# Mutating a minibinder against a Catenulispora RidA protein

The target is a RidA family protein from Catenulispora.

Target sequence: MNDDNLTLLNPPGLHPTSGYAHVTIAPAGRTAHLAGLCPLDADEKVVSPDLFAQIDQLVANGLTILRAAGARPEDVVRSVIYVVSDQSTTLAAAWEHLMASALAPALRTASTLLGVAALGYGGQLVEVDLTAALAE

Starting binder sequence: GETDYFAAQFERKGERYILLLIADYEKNEKGEPVVESARAYVAKIMADGAQVLVADMEYPLSDEDLAILLKDMDKELLKKIGEEVLKEVEQ

The predicted pose of the binder on its target:
């Protein structure tokens, strides 16, 4: 697809992944470190009590922030996904929804998916931390 | 009550979709789930990753199916649910 410099490694003998890579190696260069993506509107309000609606807003925010940084989703080298839940099925649903979104190319690299007790904004159910390698 | 979320991607007639299912429920004295309500969303996944909502309805989720989904998010069951929801809106 795109002509990028990331190296994705999935060594034989390890478990198959669900769309992410075991290792991502970025070339030397500039790195964009995004603040945690939150499902907030322009007034700093969590947009909905619903996890899926929150993910939709988070994706829109992430695309905006990546563009401002001069990065594309496929430039993301590392992601961490936090979900307020103690149910692995809910974590999996969040993953599936993200993998069906425009942010999905950001999840092809090294990724971590965690359930947490709470996030920083009242009612917040999801947060995503992204790091991208800039082509320049 | 409790609220849990389930999702699975599926294909139908060459198109890609995602089912998003939200279940509100309680647990009885034996710890078994009892459905209070469920909402199903189906979106068509476009080539650029945009999701176009094609269905949004209350879904008559059974206690038995919820128990299966809570134990292990059964993608075949979710695909079946997504197909049922699509057929409902096509009529």
């Amino acid at each position: 697809m795109n002509d990028d410099n990331l190296t994705l490694l999935n060594p034989p003998g390890l478990h198959p992944t669900s769309g992410y890579a075991h290792v991502t190696i970025a070339p030397a260069g500039r790195t964009a470190h995004l603040a945690g993506l939150c499902p907030l509107d322009a007034d700093e309000k969590v947009v909905s009590p619903d996890l899926f609606a929150q993910i939709d807003q988070l994706v829109a925010n992430g695309l905006t922030i990546l563009r401002a940084a001069g990065a594309r989703p496929e430039d993301v080298v590392r992601s961490v996904i936090y979900v307020v839940s103690d149910q692995s099925t809910t974590l999996a649903a969040a993953w599936e929804h993200l993998m069906a979104s425009a942010l999905a190319p950001a999840l092809r690299t090294a990724s971590t998916l965690l359930g947490v007790a709470a996030l920083g904004y009242g009612g917040q159910l999801v947060e995503v931390d992204l790091t991208a390698a800039l082509a320049e | 009550g409790e609220t849990d979320y389930f999702a699975a991607q599926f294909e139908r007639k060459g198109e890609r979709y995602i089912l998003l299912l939200i279940a509100d429920y309680e647990k009885n004295e034996k710890g078994e789930p009892v459905v209070e309500s469920a909402r199903a969303y189906v979106a068509k996944i476009m080539a650029d990753g945009a999701q176009v909502l094609v269905a949004d309805m209350e879904y008559p989720l059974s206690d038995e199916d919820l128990a299966i989904l809570l134990k292990d998010m059964d993608k075949e069951l979710l695909k079946k649910i997504g197909e049922e929801v699509l057929k409902e809106v096509e009529q």

All structures here were computed, and every binding outcome is a prediction drawn from them rather than a measurement.

## Candidate 1

Changing the binder's glutamine 9 to arginine seemed to enhance predicted affinity. The starting design had no reliable docked position. With Arg9 on its first strand, it settled against a target helix, forming a salt bridge and a backbone hydrogen bond with Glu96 and packing against Met99 and Ala100. Arginine probably suited the spot because its charged tip complements glutamate while its long stem can cover nonpolar neighbors. This design became the reference, the best so far and the base for further mutations.

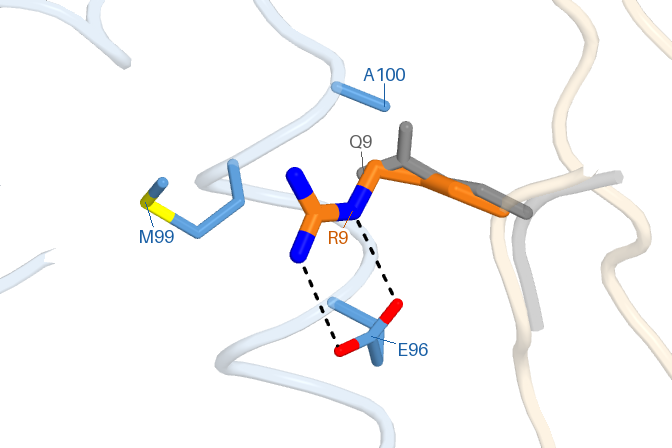
Glutamine 9 to arginine near target Glu96, Met99 and Ala100, with the old side chain gray, the new one orange and target residues blue. Only one of the repeated predictions is pictured each time, with dashes for its possible hydrogen bonds; the text counts only contacts that most of the models share.

## Candidate 2

The predicted effect of phenylalanine 6 to glutamate, alanine 8 to methionine and glutamine 51 to arginine was strongly unfavorable. No convincing complex formed. In the reference, Phe6 packed on the target's Thr89, Ala8 grazed its Glu96, and Gln51 hydrogen-bonded to its Ala100 backbone. Trading an aromatic ring for a charge may have been costly, but the three mutations could not be judged separately, and all were dropped.

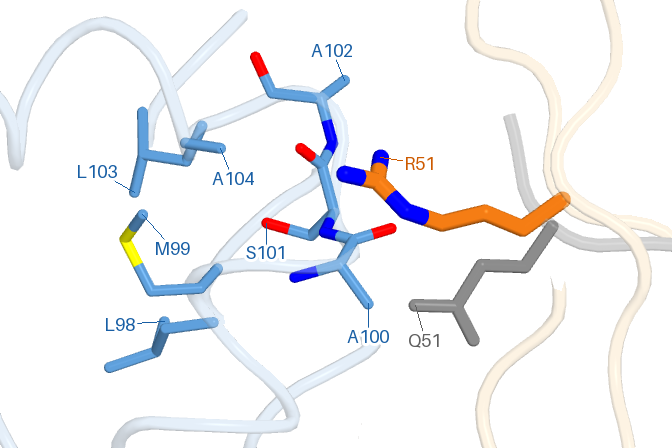
Glutamine 51 to arginine, overlaid on the earlier pose near target Ala100, Ser101 and Ala102.

## Candidate 3

With aspartate 4 to tyrosine, arginine 9 to leucine and lysine 75 to arginine, modelled binding weakened sharply. The binder no longer docked reliably. Asp4 had hydrogen-bonded to the target's Thr90, while Arg9 and Lys75, on the binder's second helix, had formed salt bridges with its Glu96. Leucine cannot pair with an acid, making position 9 a plausible culprit. The reference stayed.

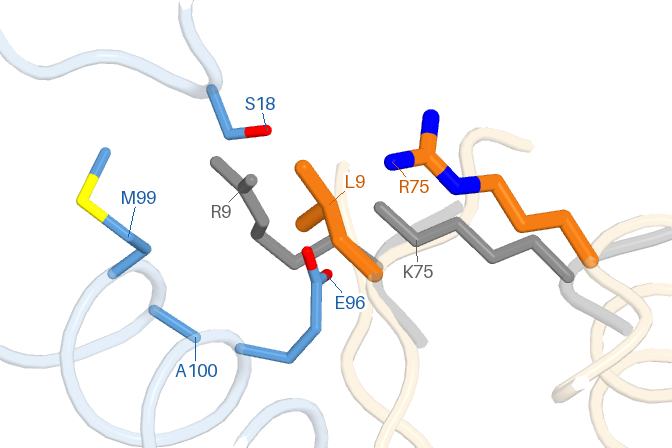
Arginine 9 to leucine and lysine 75 to arginine, overlaid on the earlier pose near target Glu96, Met99 and Ala100.

## Candidate 4

Aspartate 4 to asparagine, isoleucine 18 to arginine and leucine 20 to tyrosine gave a much worse predicted binder. Again the pose became uncertain. On the binder's second strand, Ile18 had rested against the target's His97 and Ala100, and Leu20 against its Phe52 and His97. Larger, more polar side chains may have fitted this patch poorly, though the change to Asp4, the partner of target Thr90, could also have mattered. None was kept.

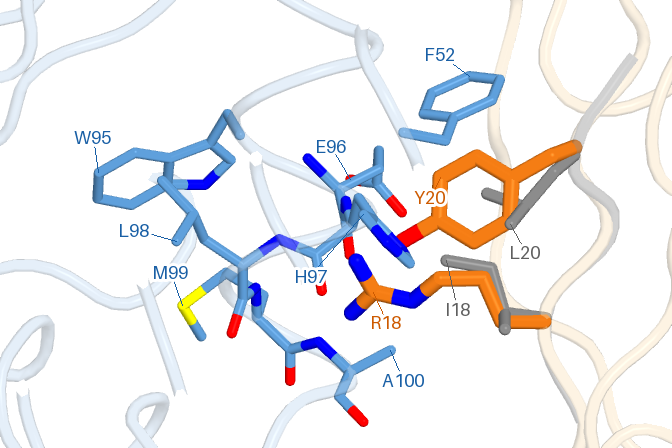
Isoleucine 18 to arginine and leucine 20 to tyrosine, overlaid on the earlier pose near target Phe52, His97 and Ala100.

## Candidate 5

The alanine 43 to lysine mutant was expected to bind more avidly than the reference. Ala43, on the third strand, had made no consistent contact. Lysine reached the target's Asp56 and formed a salt bridge, so its length and positive charge probably put an unused acid to work. Lys43 joined the reference.

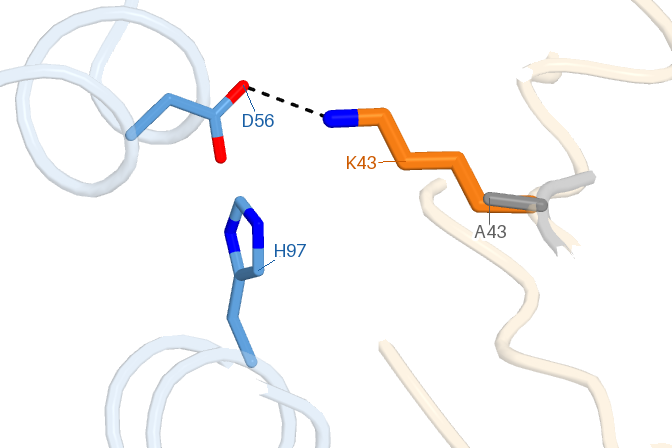
Alanine 43 to lysine, with target Asp56 and His97.

## Candidate 6

Alanine 7 to tyrosine, together with isoleucine 22 to leucine, seemed to diminish predicted affinity greatly. Ala7 had nestled against the target's Phe52 and Ala93, and Ile22 had also touched Phe52. The variant found no dependable pose. A tyrosine ring may have been too large for a space that held a methyl group, although the reshaped side chain at 22 could have contributed. Both were discarded.

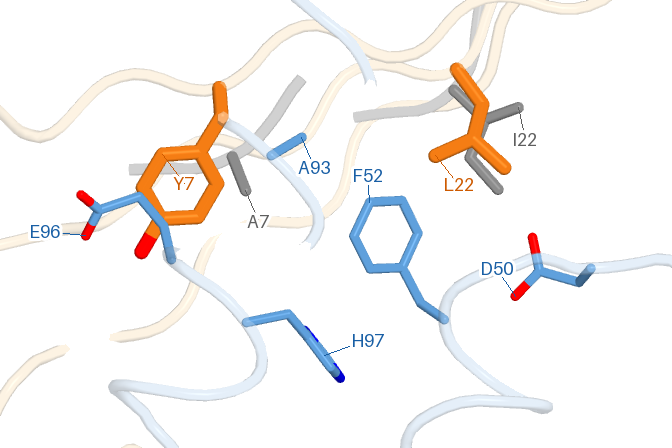
Alanine 7 to tyrosine and isoleucine 22 to leucine, near target Phe52 and Ala93.

## Candidate 7

Isoleucine 45 to leucine and glutamine 51 to isoleucine had essentially no predicted effect on binding. Leu45 packed on the target's Ala100 as isoleucine had. Ile51, on the fourth strand, exchanged glutamine's hydrogen bond to the Ala100 backbone for packing on Ser101. Elsewhere, binder Ile18 lost touch with target His97, and binder Gly49 lost its backbone hydrogen bond to target Ala102. Gains and losses may have cancelled, and the reference was unchanged.

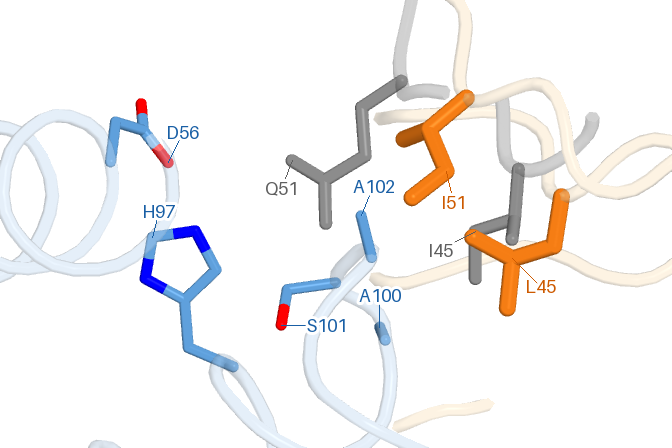
Isoleucine 45 to leucine and glutamine 51 to isoleucine, near target Ala100, Ser101 and Ala102.

## Candidate 8

When alanine 8 was changed to glutamate, modelled binding weakened. Ala8 had only brushed the target's Glu96, but Glu8 put a negative charge close to it. Glu96 also lost its backbone hydrogen bond with binder Arg9 and its salt bridge with binder Lys75. Repulsion probably disturbed these neighbors, showing how a marginal position can still do harm. Ala8 stayed.

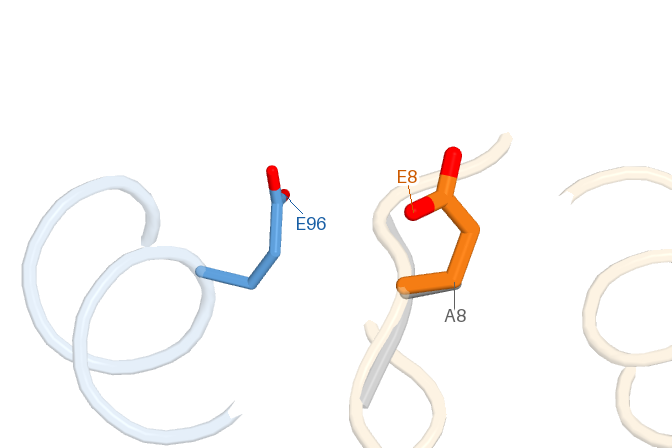
Alanine 8 to glutamate, beside target Glu96.

## Candidate 9

Glycine 49 to methionine and glutamine 51 to leucine made a better predicted binder. Met49 kept the backbone hydrogen bond to the target's Ala102 and added packing along Ala100, Ser101 and Ala102. Leu51 gave up glutamine's hydrogen bond and packed on Ala100 and Ser101. Nonpolar cover seemed to suit these small residues, where a target helix runs into a loop. Both mutations were carried forward.

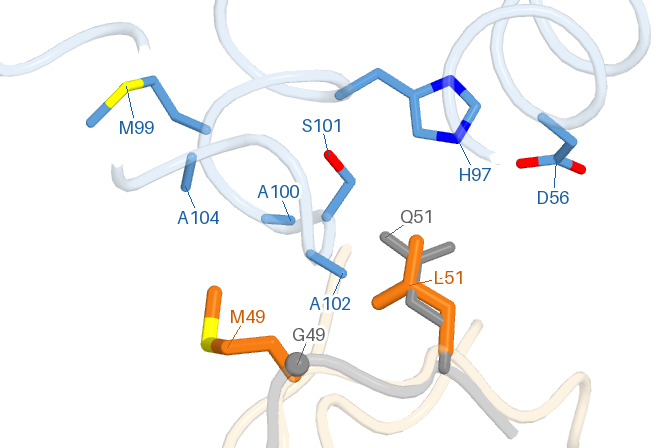
Glycine 49 to methionine and glutamine 51 to leucine, near target Ala100, Ser101 and Ala102.

## Candidate 10

The mutant combining alanine 7 to histidine with methionine 73 to arginine was predicted to bind far less avidly than the reference. It had no trustworthy pose. Met73, in a binder loop, had lain against the target's Thr89, Ala92 and Ala93. Charge there may have been unwelcome, or histidine may have crowded Ala7's place against target Phe52 and Ala93. Neither was retained.

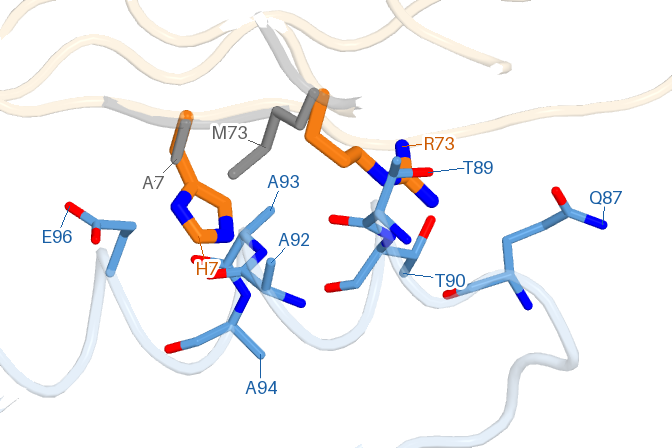
Alanine 7 to histidine and methionine 73 to arginine, overlaid on the earlier pose near target Thr89, Ala92 and Ala93.

## Candidate 11

Aspartate 4 to tyrosine, this time alone, seemed to leave predicted affinity intact. The hydrogen bond to the target's Thr90 gave way to a hydrogen bond and packing with its Gln87, apparently an even trade. That tolerance suggested that candidate 3 had suffered from its other mutations, although the reference had changed since then. Asp4 remained.

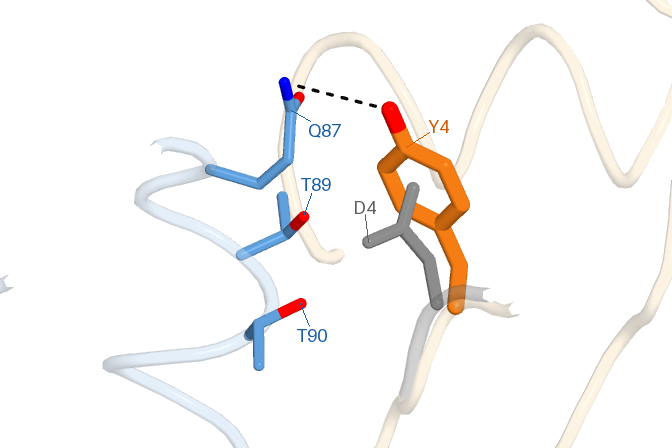
Aspartate 4 to tyrosine, near target Gln87, Thr89 and Thr90.

## Candidate 12

The computed effect of methionine 49 to glycine and lysine 87 to glutamate was favorable. Restoring glycine removed methionine's packing but preserved the backbone hydrogen bond to the target's Ala102. Position 87, on the binder's second helix, made no lasting target contact with either side chain. The contacts did not explain the gain, though they suggested that Met49's packing was dispensable. Both mutations entered the reference.

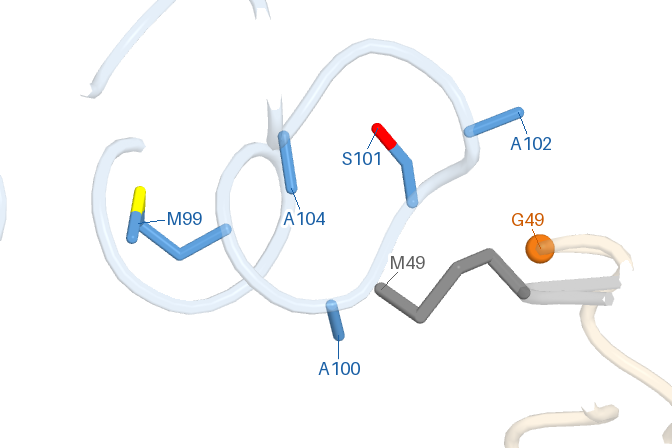
Methionine 49 to glycine, near target Ala100, Ser101 and Ala102.

## Candidate 13

With alanine 7 to lysine and lysine 75 to tyrosine, predicted binding weakened severely. The model could not place the binder with confidence. Lysine brought length and charge to Ala7's position against the target's Phe52 and Ala93, while tyrosine could not replace Lys75's salt bridge with its Glu96. Either might have been enough, and both were dropped.

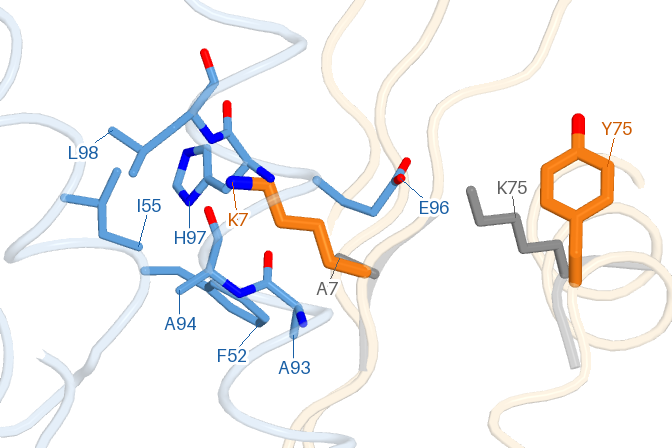
Alanine 7 to lysine and lysine 75 to tyrosine, overlaid on the earlier pose near target Phe52, Ala93 and Glu96.

## Candidate 14

Isoleucine 22 to threonine, tyrosine 41 to arginine and methionine 73 to histidine yielded a better predicted binder. Tyr41, on the third strand, had made no stable contact, whereas Arg41 formed a salt bridge with the target's Asp50 and packed on its Phe52. Thr22 only skimmed those residues, giving up isoleucine's packing on Phe52. His73 rested on target Ala92, as methionine had in the reference. Arg41 offered the likeliest explanation but was not tested alone. All three were kept.

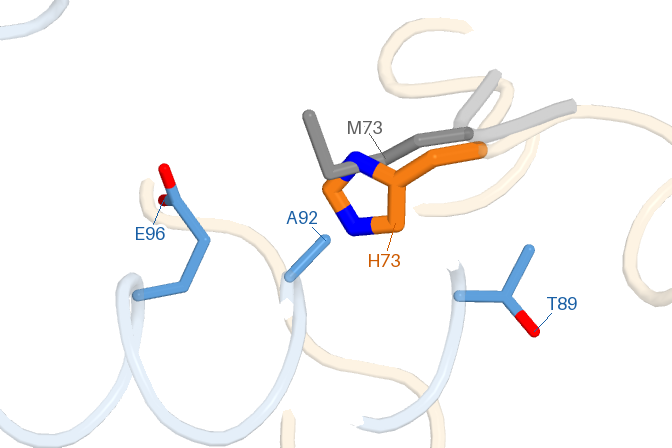
Methionine 73 to histidine, near target Thr89, Ala92 and Glu96.

## Candidate 15

The leucine 20 to lysine mutant was expected to bind much less avidly than the reference. Lys20 still packed on the target's Phe52 and His97, but the neighboring strand suffered. Binder Arg41 lost its hold on target Asp50 and Phe52, and binder Lys43 lost its salt bridge with target Asp56. Another positive charge may have pushed these basic side chains out of place. Leu20 was retained.

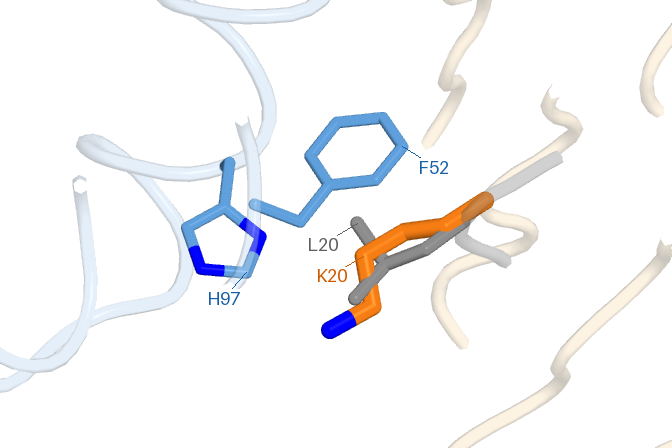
Leucine 20 to lysine, against target Phe52 and His97.

## Candidate 16

Arginine 9 to lysine and arginine 41 to tyrosine seemed to diminish predicted affinity substantially. Despite keeping the charge, Lys9 lost arginine's interactions with the target's Glu96 and Met99, touching only Ala100. Tyr41 let go of target Asp50 and Phe52. New packing between binder His73 and target Ala93 evidently did not compensate. The cost could not be divided between the two arginines, and both stayed in the reference.

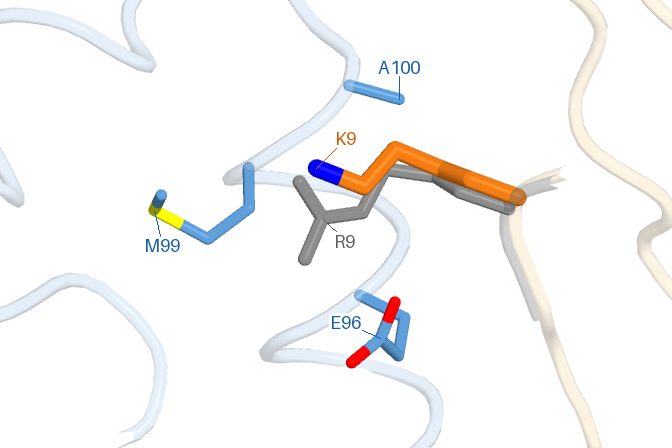
Arginine 9 to lysine, near target Glu96, Met99 and Ala100.

## Candidate 17

The predicted effect of alanine 7 to asparagine, alanine 8 to isoleucine and isoleucine 45 to arginine was markedly unfavorable. Asn7 still packed on the target's Phe52 and Ala93 and added a hydrogen bond to the Ala93 backbone. Ile8 made no regular contact, and Arg45 swapped packing on target Ala100 for a hydrogen bond to its backbone. Binder Thr22 also gained a hydrogen bond to target Asp50.

However, binder Phe6 left target Thr89, and binder Arg9 lost its backbone hydrogen bond to Glu96 and its packing on Met99. Larger side chains may have shifted the first strand, at a cost the new hydrogen bonds could not repay. The mutations were not adopted.

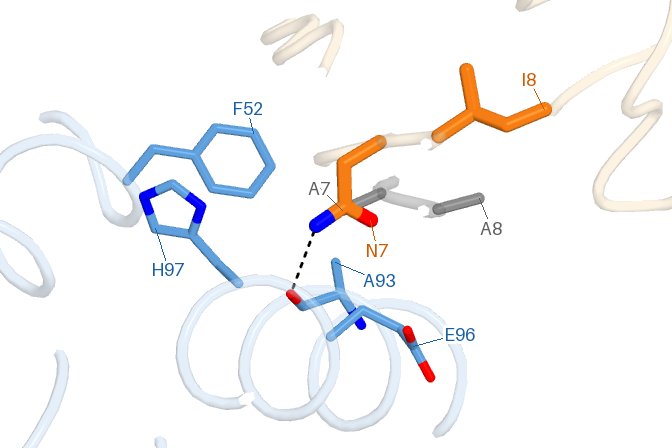
Alanine 7 to asparagine and alanine 8 to isoleucine, near target Phe52, Ala93 and Glu96.

## The final design

Candidate 14 was the best overall, with a confidently modelled interface and far better predicted binding than the start. It carried Arg9, Thr22, Arg41, Lys43, Leu51, His73 and Glu87.

Final binder sequence: GETDYFAARFERKGERYILLLTADYEKNEKGEPVVESARARVKKIMADGALVLVADMEYPLSDEDLAILLKDHDKELLKKIGEEVLEEVEQ

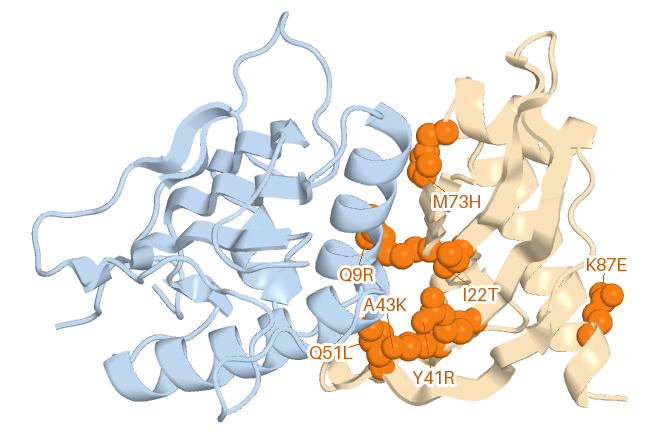
The final complex, with the target pale blue, the binder pale orange and side chains that differ from the start as orange spheres.

## What this target wants

The predictions favored positive side chains placed to meet the target's acids: Arg9 and Lys75 at Glu96, Lys43 at Asp56, and Arg41 at Asp50. Arg9 and Lys43 had the clearest support, since each improved predicted binding alone.

Between these charges, the models favored nonpolar packing, with binder Ala7, Ile18 and Leu20 covering the target's Phe52, Ala93 and His97, and binder Ile45 and Leu51 around its Ala100. Binder Tyr5 and Phe6 added aromatic contacts near target Phe52 and Thr89, and Tyr5 hydrogen-bonded to the backbone of the target's Leu51. Glycine sufficed at binder position 49, where the hydrogen bond came from the backbone, and position 4 accepted aspartate or tyrosine.

The predictions argued against an acid at binder position 8 and against lysine at 20. They also favored keeping position 7 small, since every larger residue tried there fared much worse, though always alongside other mutations.